The target is a metalloregulator ArsR/SmtB family transcription factor, with this sequence: MENVKILKALAHPTRLHILSLLKSPAQSFTACNNLDKDAVGICVQEMTIVLNISQSTTSQHLSILHDAGLLTSTKIGKYTYFKRNETIIQQFADFVSKEI

Our starting binder is a nanobody, numbered sequentially along its chain: QVQLVESGGGLVQPGGRLRLSCAASGFTTKIYVAQWYRQSPGTERELVAAISYNGKYIDYGDSVKGRFTISRDNAKTTVYLEMNSLKPEDTATYYCSAIDKYGEYWGRGTQVTVSS

A model of the two together, with the target as the first chain:
Amino acid sequence: MENVKILKALAHPTRLHILSLLKSPAQSFTACNNLDKDAVGICVQEMTIVLNISQSTTSQHLSILHDAGLLTSTKIGKYTYFKRNETIIQQFADFVSKEI
Amino acid sequence: QVQLVESGGGLVQPGGRLRLSCAASGFTTKIYVAQWYRQSPGTERELVAAISYNGKYIDYGDSVKGRFTISRDNAKTTVYLEMNSLKPEDTATYYCSAIDKYGEYWGRGTQVTVSS
């Protein structure tokens, strides 16, 4: 059941692009906010700039990925930061490899 | 094992000052970000201040900006909140939070009451 939610979340080119960008946040996101991007992730505003879409659409994509467990979120200051949930992503990769 | 202990709360008159401390113990990795939040009965928890490990990222809630100052002493593993020009609206339980590579941790809170 959890794996079907993951599959639905991955079935969008923008969401796949978000996950790819978040593999190397310091390389993909150059705007400086004086935080360690590899440690804390990327906020909605930074992601919006790179994706070049509306902030509401960016937030919706991040929420879909987060609700599926593919991202974790942390509130730092006024903003929410998202990073990959490597444990869940690896568990899903193992499921695909072994069961599909 | 990981523990955050807030102290320095109390009763103070409007216009007064307080200094809160948050002593962190049991962390095996650096605390990337430390934060202060506050909550009054019947409201949602709100940001007061945030500070990064090296002190280069600092953010404040709009209602406290210019009156409160967050700082940290990495040698003592302690986070501070200097609170000046206190108002009755600042009455709340103040919580310390810490973010390391494993997750986010919270203290039990310390009460601040601003009353004439």
């Amino acid at each position: 059941m959890e794996n079907v939610k993951i599959l639905k979340a991955l079935a969008h080119p923008t969401r796949l692009h978000i996950l790819s960008l978040l593999k190397s946040p310091a390389q993909s996101f150059t705007a400086c906010n004086n935080l360690d991007k590899d440690a804390v992730g990327i906020c909605v505003q930074e992601m919006t700039i790179v994706l070049n879409i509306s902030q509401s659409t960016t937030s919706q994509h991040l929420s879909i990925l987060h609700d599926a467990g593919l991202l974790t979120s942390t509130k730092i200051g006024k903003y929410t930061y998202f990073k990959r949930n490597e444990t869940i992503i690896q568990q899903f990769a193992d499921f695909v490899s072994k069961e599909i | 094992q990981v523990q955050l202990v807030e102290s320095g709360g109390g009763l103070v008159q409007p216009g007064g000052r307080l200094r809160l401390s948050c002593a962190a113990s049991g962390f095996t990795t650096k605390i990337y970000v430390a934060q202060w939040y506050r909550q009054s009965p019947g409201t949602e928890r709100e940001l007061v201040a945030a500070i990064s490990y090296n002190g280069k990222y600092i953010d404040y809630g709009d209602s406290v900006k210019g009156r409160f100052t967050i700082s940290r002493d990495n040698a003592k593993t302690t986070v501070y909140l200097e609170m000046n020009s206190l108002k009755p609206e600042d009455t709340a339980t103040y919580y310390c939070s810490a973010i390391d590579k494993y997750g986010e941790y919270w203290g039990r809170g310390t009460q601040v009451t601003v009353s004439s």

Every structure and every effect on binding I describe is a computed prediction, and none has been measured.

We begin with Y57Q in the binder's CDR2, where the tyrosine lies against target N34, L35 and I76 and hydrogen-bonds to the I76 backbone. Set against our template, for now the starting design, the variant has far inferior predicted binding. No reliable pose emerges, but I suspect glutamine cannot replace the broad ring that spans those three residues.

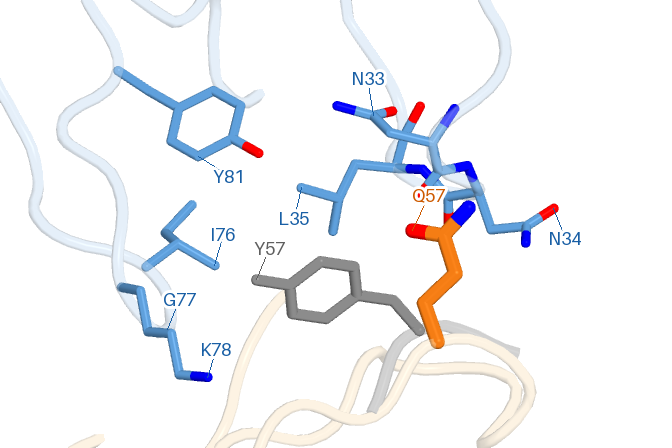
Y57Q overlaid on the template's pose near target N34, L35 and I76, with the old side chain gray, the new one orange and the target's residues blue. In every panel, a dashed line is a polar contact in that particular model; the discussion ignores those that don't recur across predictions.

Y57K/D59S changes that tyrosine along with CDR2's D59, which touches target G77 and K78 and hydrogen-bonds to the K78 backbone. I'd call this pair a heavy loser for predicted binding. Its placement is uncertain. Trading a ring and an acid for lysine and serine near a target lysine could hurt both packing and charge balance.

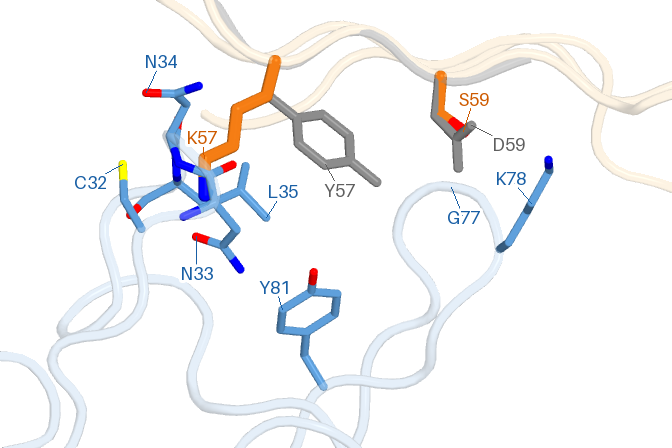
Y57K/D59S overlaid on the template's pose near target N34, L35, G77 and K78.

V33F/Y57F pairs the same tyrosine position with CDR1's V33, which rests on target I76. If we apply both, predicted binding goes down sharply. The pose is unreliable. A ring replacing valine may crowd I76, though this variant cannot separate the two substitutions.

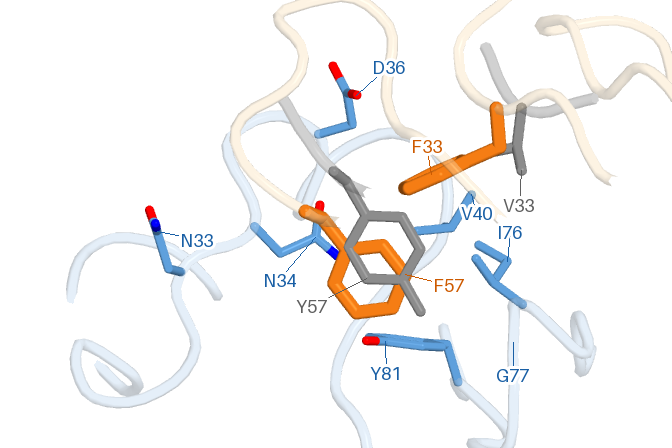
V33F/Y57F near target N34, V40 and I76.

D59Y/I99W replaces the aspartate beside target G77 and K78, plus CDR3's I99, which sits against target T74 and I76. The variant is expected to lose a great deal of affinity. It finds no convincing pose, perhaps because one or both large rings lack room.

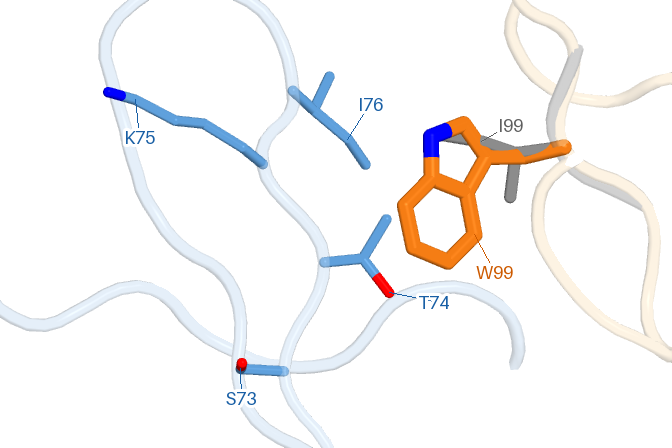
I99W overlaid on the template's pose near target T74, K75 and I76.

I99T changes only that isoleucine over target T74 and I76. Compared with the template, its modelled binding is inferior. I can't trust the new contacts, but threonine is smaller and more polar, so it probably covers this patch less well.

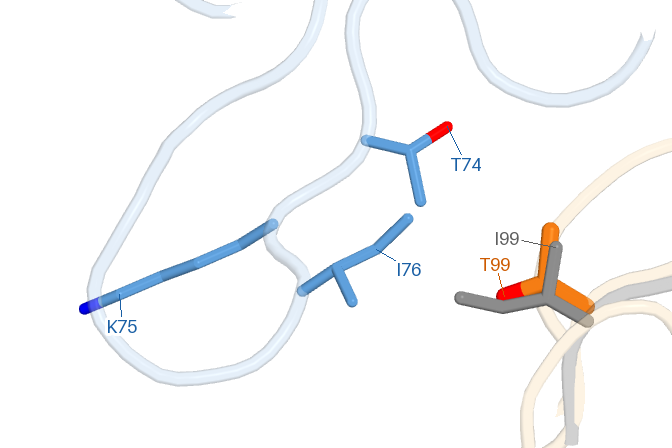
I99T near target T74, K75 and I76.

A50T/Y57N alters CDR2's A50, which only grazes target G77, and the tyrosine on target N34, L35 and I76. I'd call it a loser by a wide predicted margin. With no dependable pose, losing the ring is my suspect again, although the bulkier threonine could contribute.

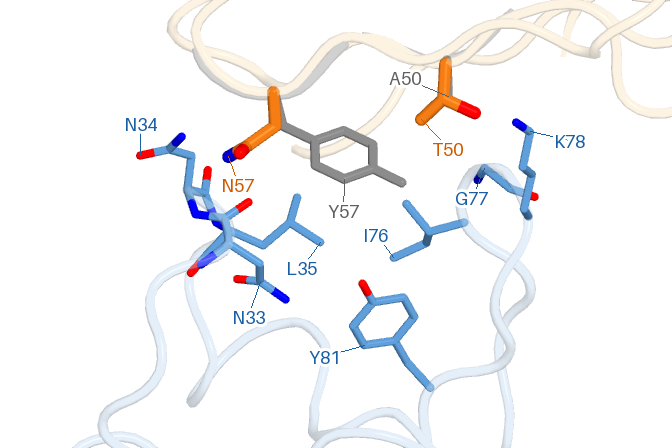
A50T/Y57N overlaid on the template's pose near target N34, L35, I76 and G77.

Now take V33L, on its own, at the valine touching target I76. If we make this substitution, computed binding falls steeply. The model cannot place the binder with confidence. Leucine is just one carbon larger and branches differently, which suggests a tight fit here.

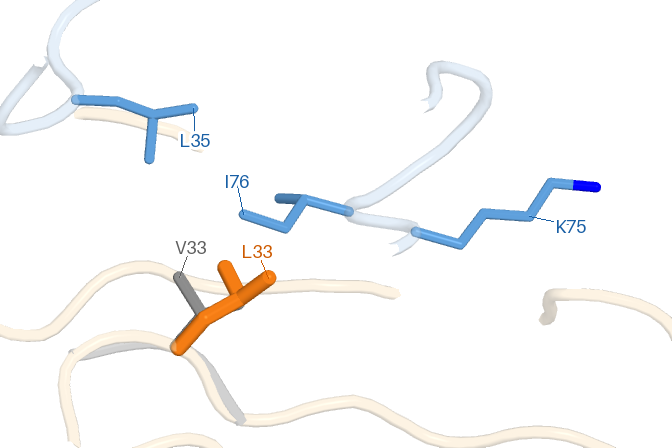
V33L overlaid on the template's pose near target L35, K75 and I76.

D59N puts an amide in place of the carboxylate beside target G77 and K78. The variant is predicted to lose much of its affinity. Its pose is uncertain, but since the shape hardly changes, I infer that the charge near K78, or the hydrogen-bonding pattern, matters.

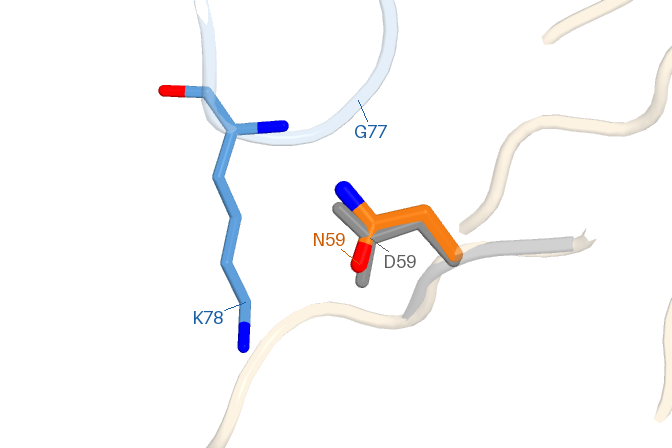
D59N overlaid on the template's pose near target G77 and K78.

Y32D replaces a CDR1 tyrosine that leans on target A39. Set against the template, its predicted binding is superior. The aspartate touches both A39 and V40, though it sits near the like charge of target D36. Elsewhere, binder K30 gains a salt bridge to D36, and the backbone of binder K101 hydrogen-bonds to target K83. The smaller residue may let the loops settle closer, outweighing the repulsion. Y32D becomes our template.

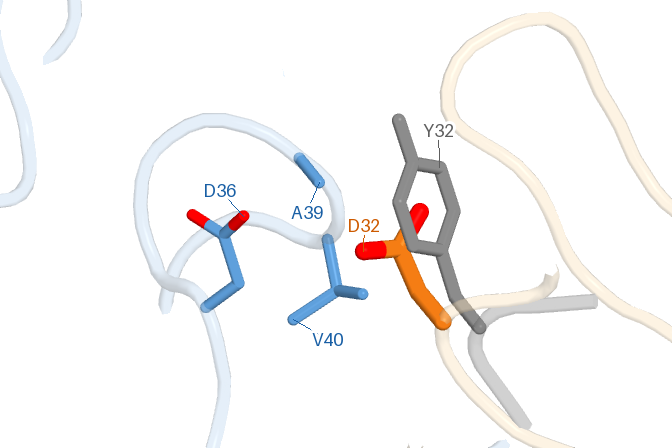
Y32D near target D36, A39 and V40.

D59E lengthens the aspartate that, in this template, adds a salt bridge with target K78 to its earlier contacts. I'd call D59E a loser for predicted binding. Glutamate keeps the G77 contact and the hydrogen bond to the K78 backbone, but no longer packs on or pairs with that lysine. Binder Y60 also loses its backbone hydrogen bond to K78, and binder D32 leaves target V40. Apparently reach matters as well as charge.

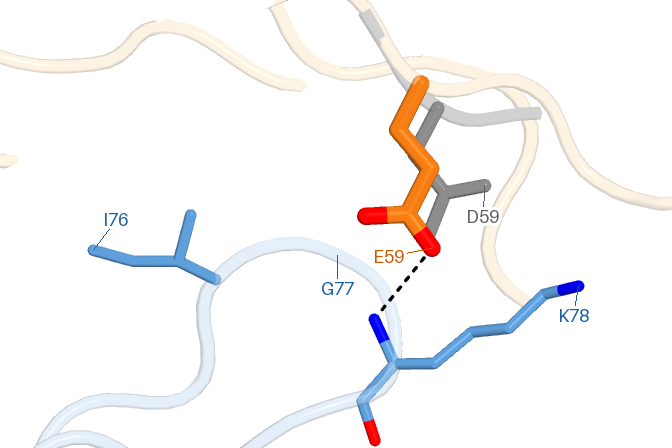
D59E near target I76, G77 and K78.

E104D shortens a CDR3 glutamate that just brushes target T74. If we apply it, modelled binding drops a long way. The aspartate actually packs on T74, while binder D32 loses its contact with target V40. Those small shifts don't explain so large a loss.

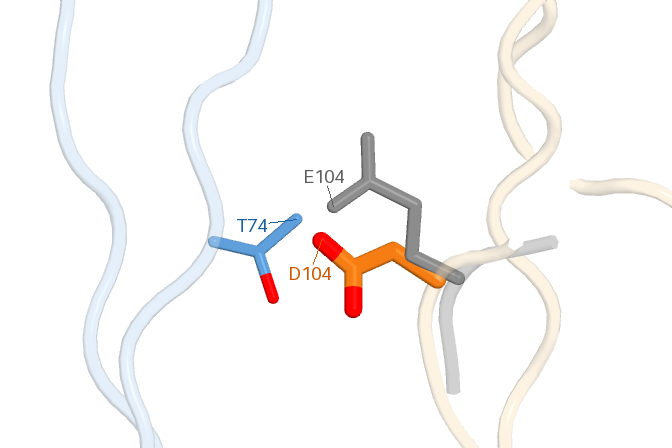
E104D near target T74.

V33I/D59W changes the valine on target I76 and the aspartate paired with target K78. This variant is expected to lose affinity badly. No trustworthy pose appears. Both positions grow and an acid disappears, so either substitution could be responsible.

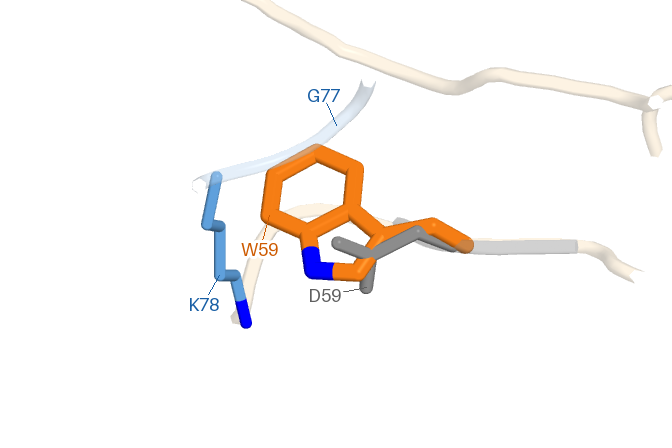
D59W overlaid on the template's pose near target G77 and K78.

V33L/S52N revisits the valine on target I76, together with CDR2's S52, which lightly touches target N34 and L35. Beside the template, its computed binding is far inferior. The pose is again doubtful. V33L alone was very costly earlier, so we learn little about S52N.

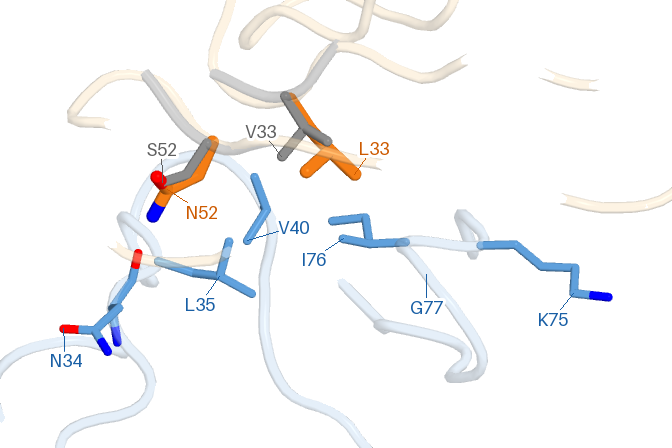
V33L/S52N overlaid on the template's pose near target N34, L35 and I76.

K56Y/Y57F changes neighbors in CDR2. K56 rests on target N34, and Y57 covers target N34, L35 and I76, though in this template it lacks the backbone hydrogen bond. I'd call the pair a winner for predicted binding. Both new rings keep their predecessors' contacts. Binder S52 gains a hydrogen bond to the target's N34 backbone, and framework L47 reaches target K78, while binder D59 loses its salt bridge and binder I99 leaves target I76. Two rings may suit this loop, but neither substitution can take the credit alone. Both join Y32D in the template.

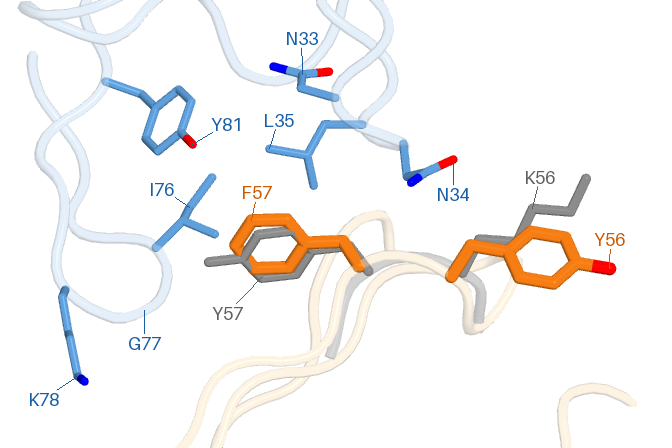
K56Y/Y57F near target N34, L35 and I76.

K30D/E104L replaces the CDR1 lysine bridged to target D36 and the glutamate skimming target T74. If we make both substitutions, predicted binding plunges. There is no reliable pose. Placing a second binder acid near D36 probably turns attraction into repulsion, though E104L may share the blame.

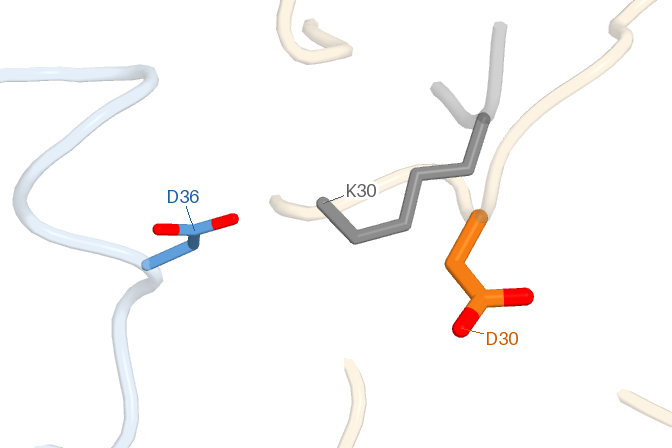
K30D near target D36.

F57Y/K101Y restores the hydroxyl to the ring on target N34, L35 and I76, and replaces CDR3's K101, which now lies on target A39 and bonds to target K83 through its backbone. The variant is predicted to lose considerable affinity. Y57 hydrogen-bonds to the I76 backbone, binder D59 regains its salt bridge, and binder D32 picks up A39. However, Y101 keeps only the backbone bond, and binder L47 leaves target K78. Earlier templates tolerated Y57, so I tentatively suspect the missing lysine.

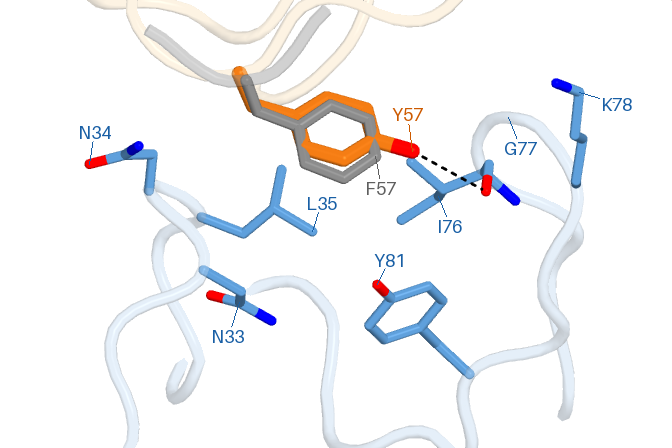
F57Y near target N34, L35 and I76.

K101S changes only that lysine, with its contacts to target A39 and K83. Set against the template, its modelled binding is far inferior. Serine loses the A39 contact and the hydrogen bond, and scarcely reaches K83. The long lysine side chain seems to help hold CDR3 in place.

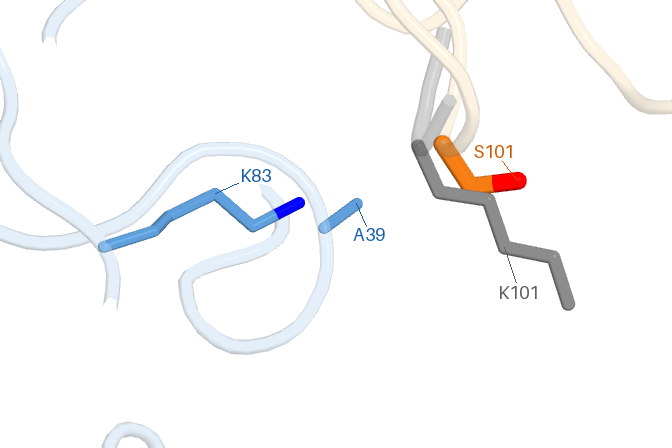
K101S near target A39 and K83.

The best design overall is therefore Y32D/K56Y/Y57F, predicted to bind far better than the start, with an interface modelled at moderate confidence: QVQLVESGGGLVQPGGRLRLSCAASGFTTKIDVAQWYRQSPGTERELVAAISYNGYFIDYGDSVKGRFTISRDNAKTTVYLEMNSLKPEDTATYYCSAIDKYGEYWGRGTQVTVSS

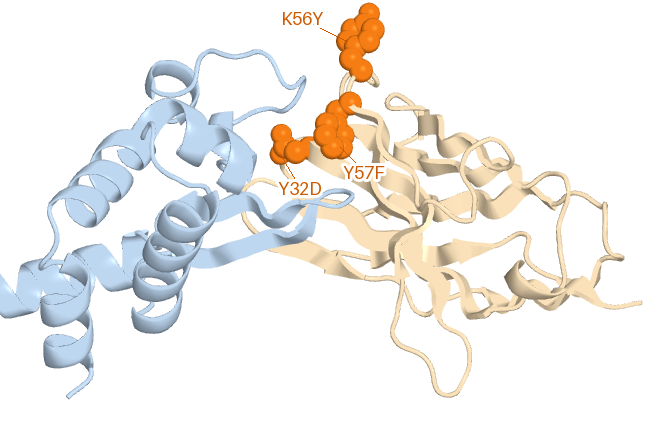
The whole final complex, with the target pale blue, the binder pale orange and the side chains that differ from the start as orange spheres.

So what does this target want? Along its T74 to K78 stretch, the predictions favor a close fit: a compact valine at binder position 33 on target I76, a hydrophobic isoleucine at 99 on target T74, and a short aspartate at 59 beside target K78. Binder Q35 hydrogen-bonds to the backbone of that stretch, and framework L47, Y60 and D62 gather around K78, though these four were never varied.

At the target's N34 and L35, the predictions favor an aromatic ring at binder position 57, best as phenylalanine beside a tyrosine at 56. Around target D36, A39 and V40, they favor aspartate over tyrosine at binder position 32, a lysine at 30 to pair with D36, and a lysine at 101 to cover A39.

They argue against enlarging binder V33, putting a polar, nonaromatic residue at 57, neutralizing or lengthening D59, or replacing I99 or K101. Even E104, with its faint contact, looks best left alone.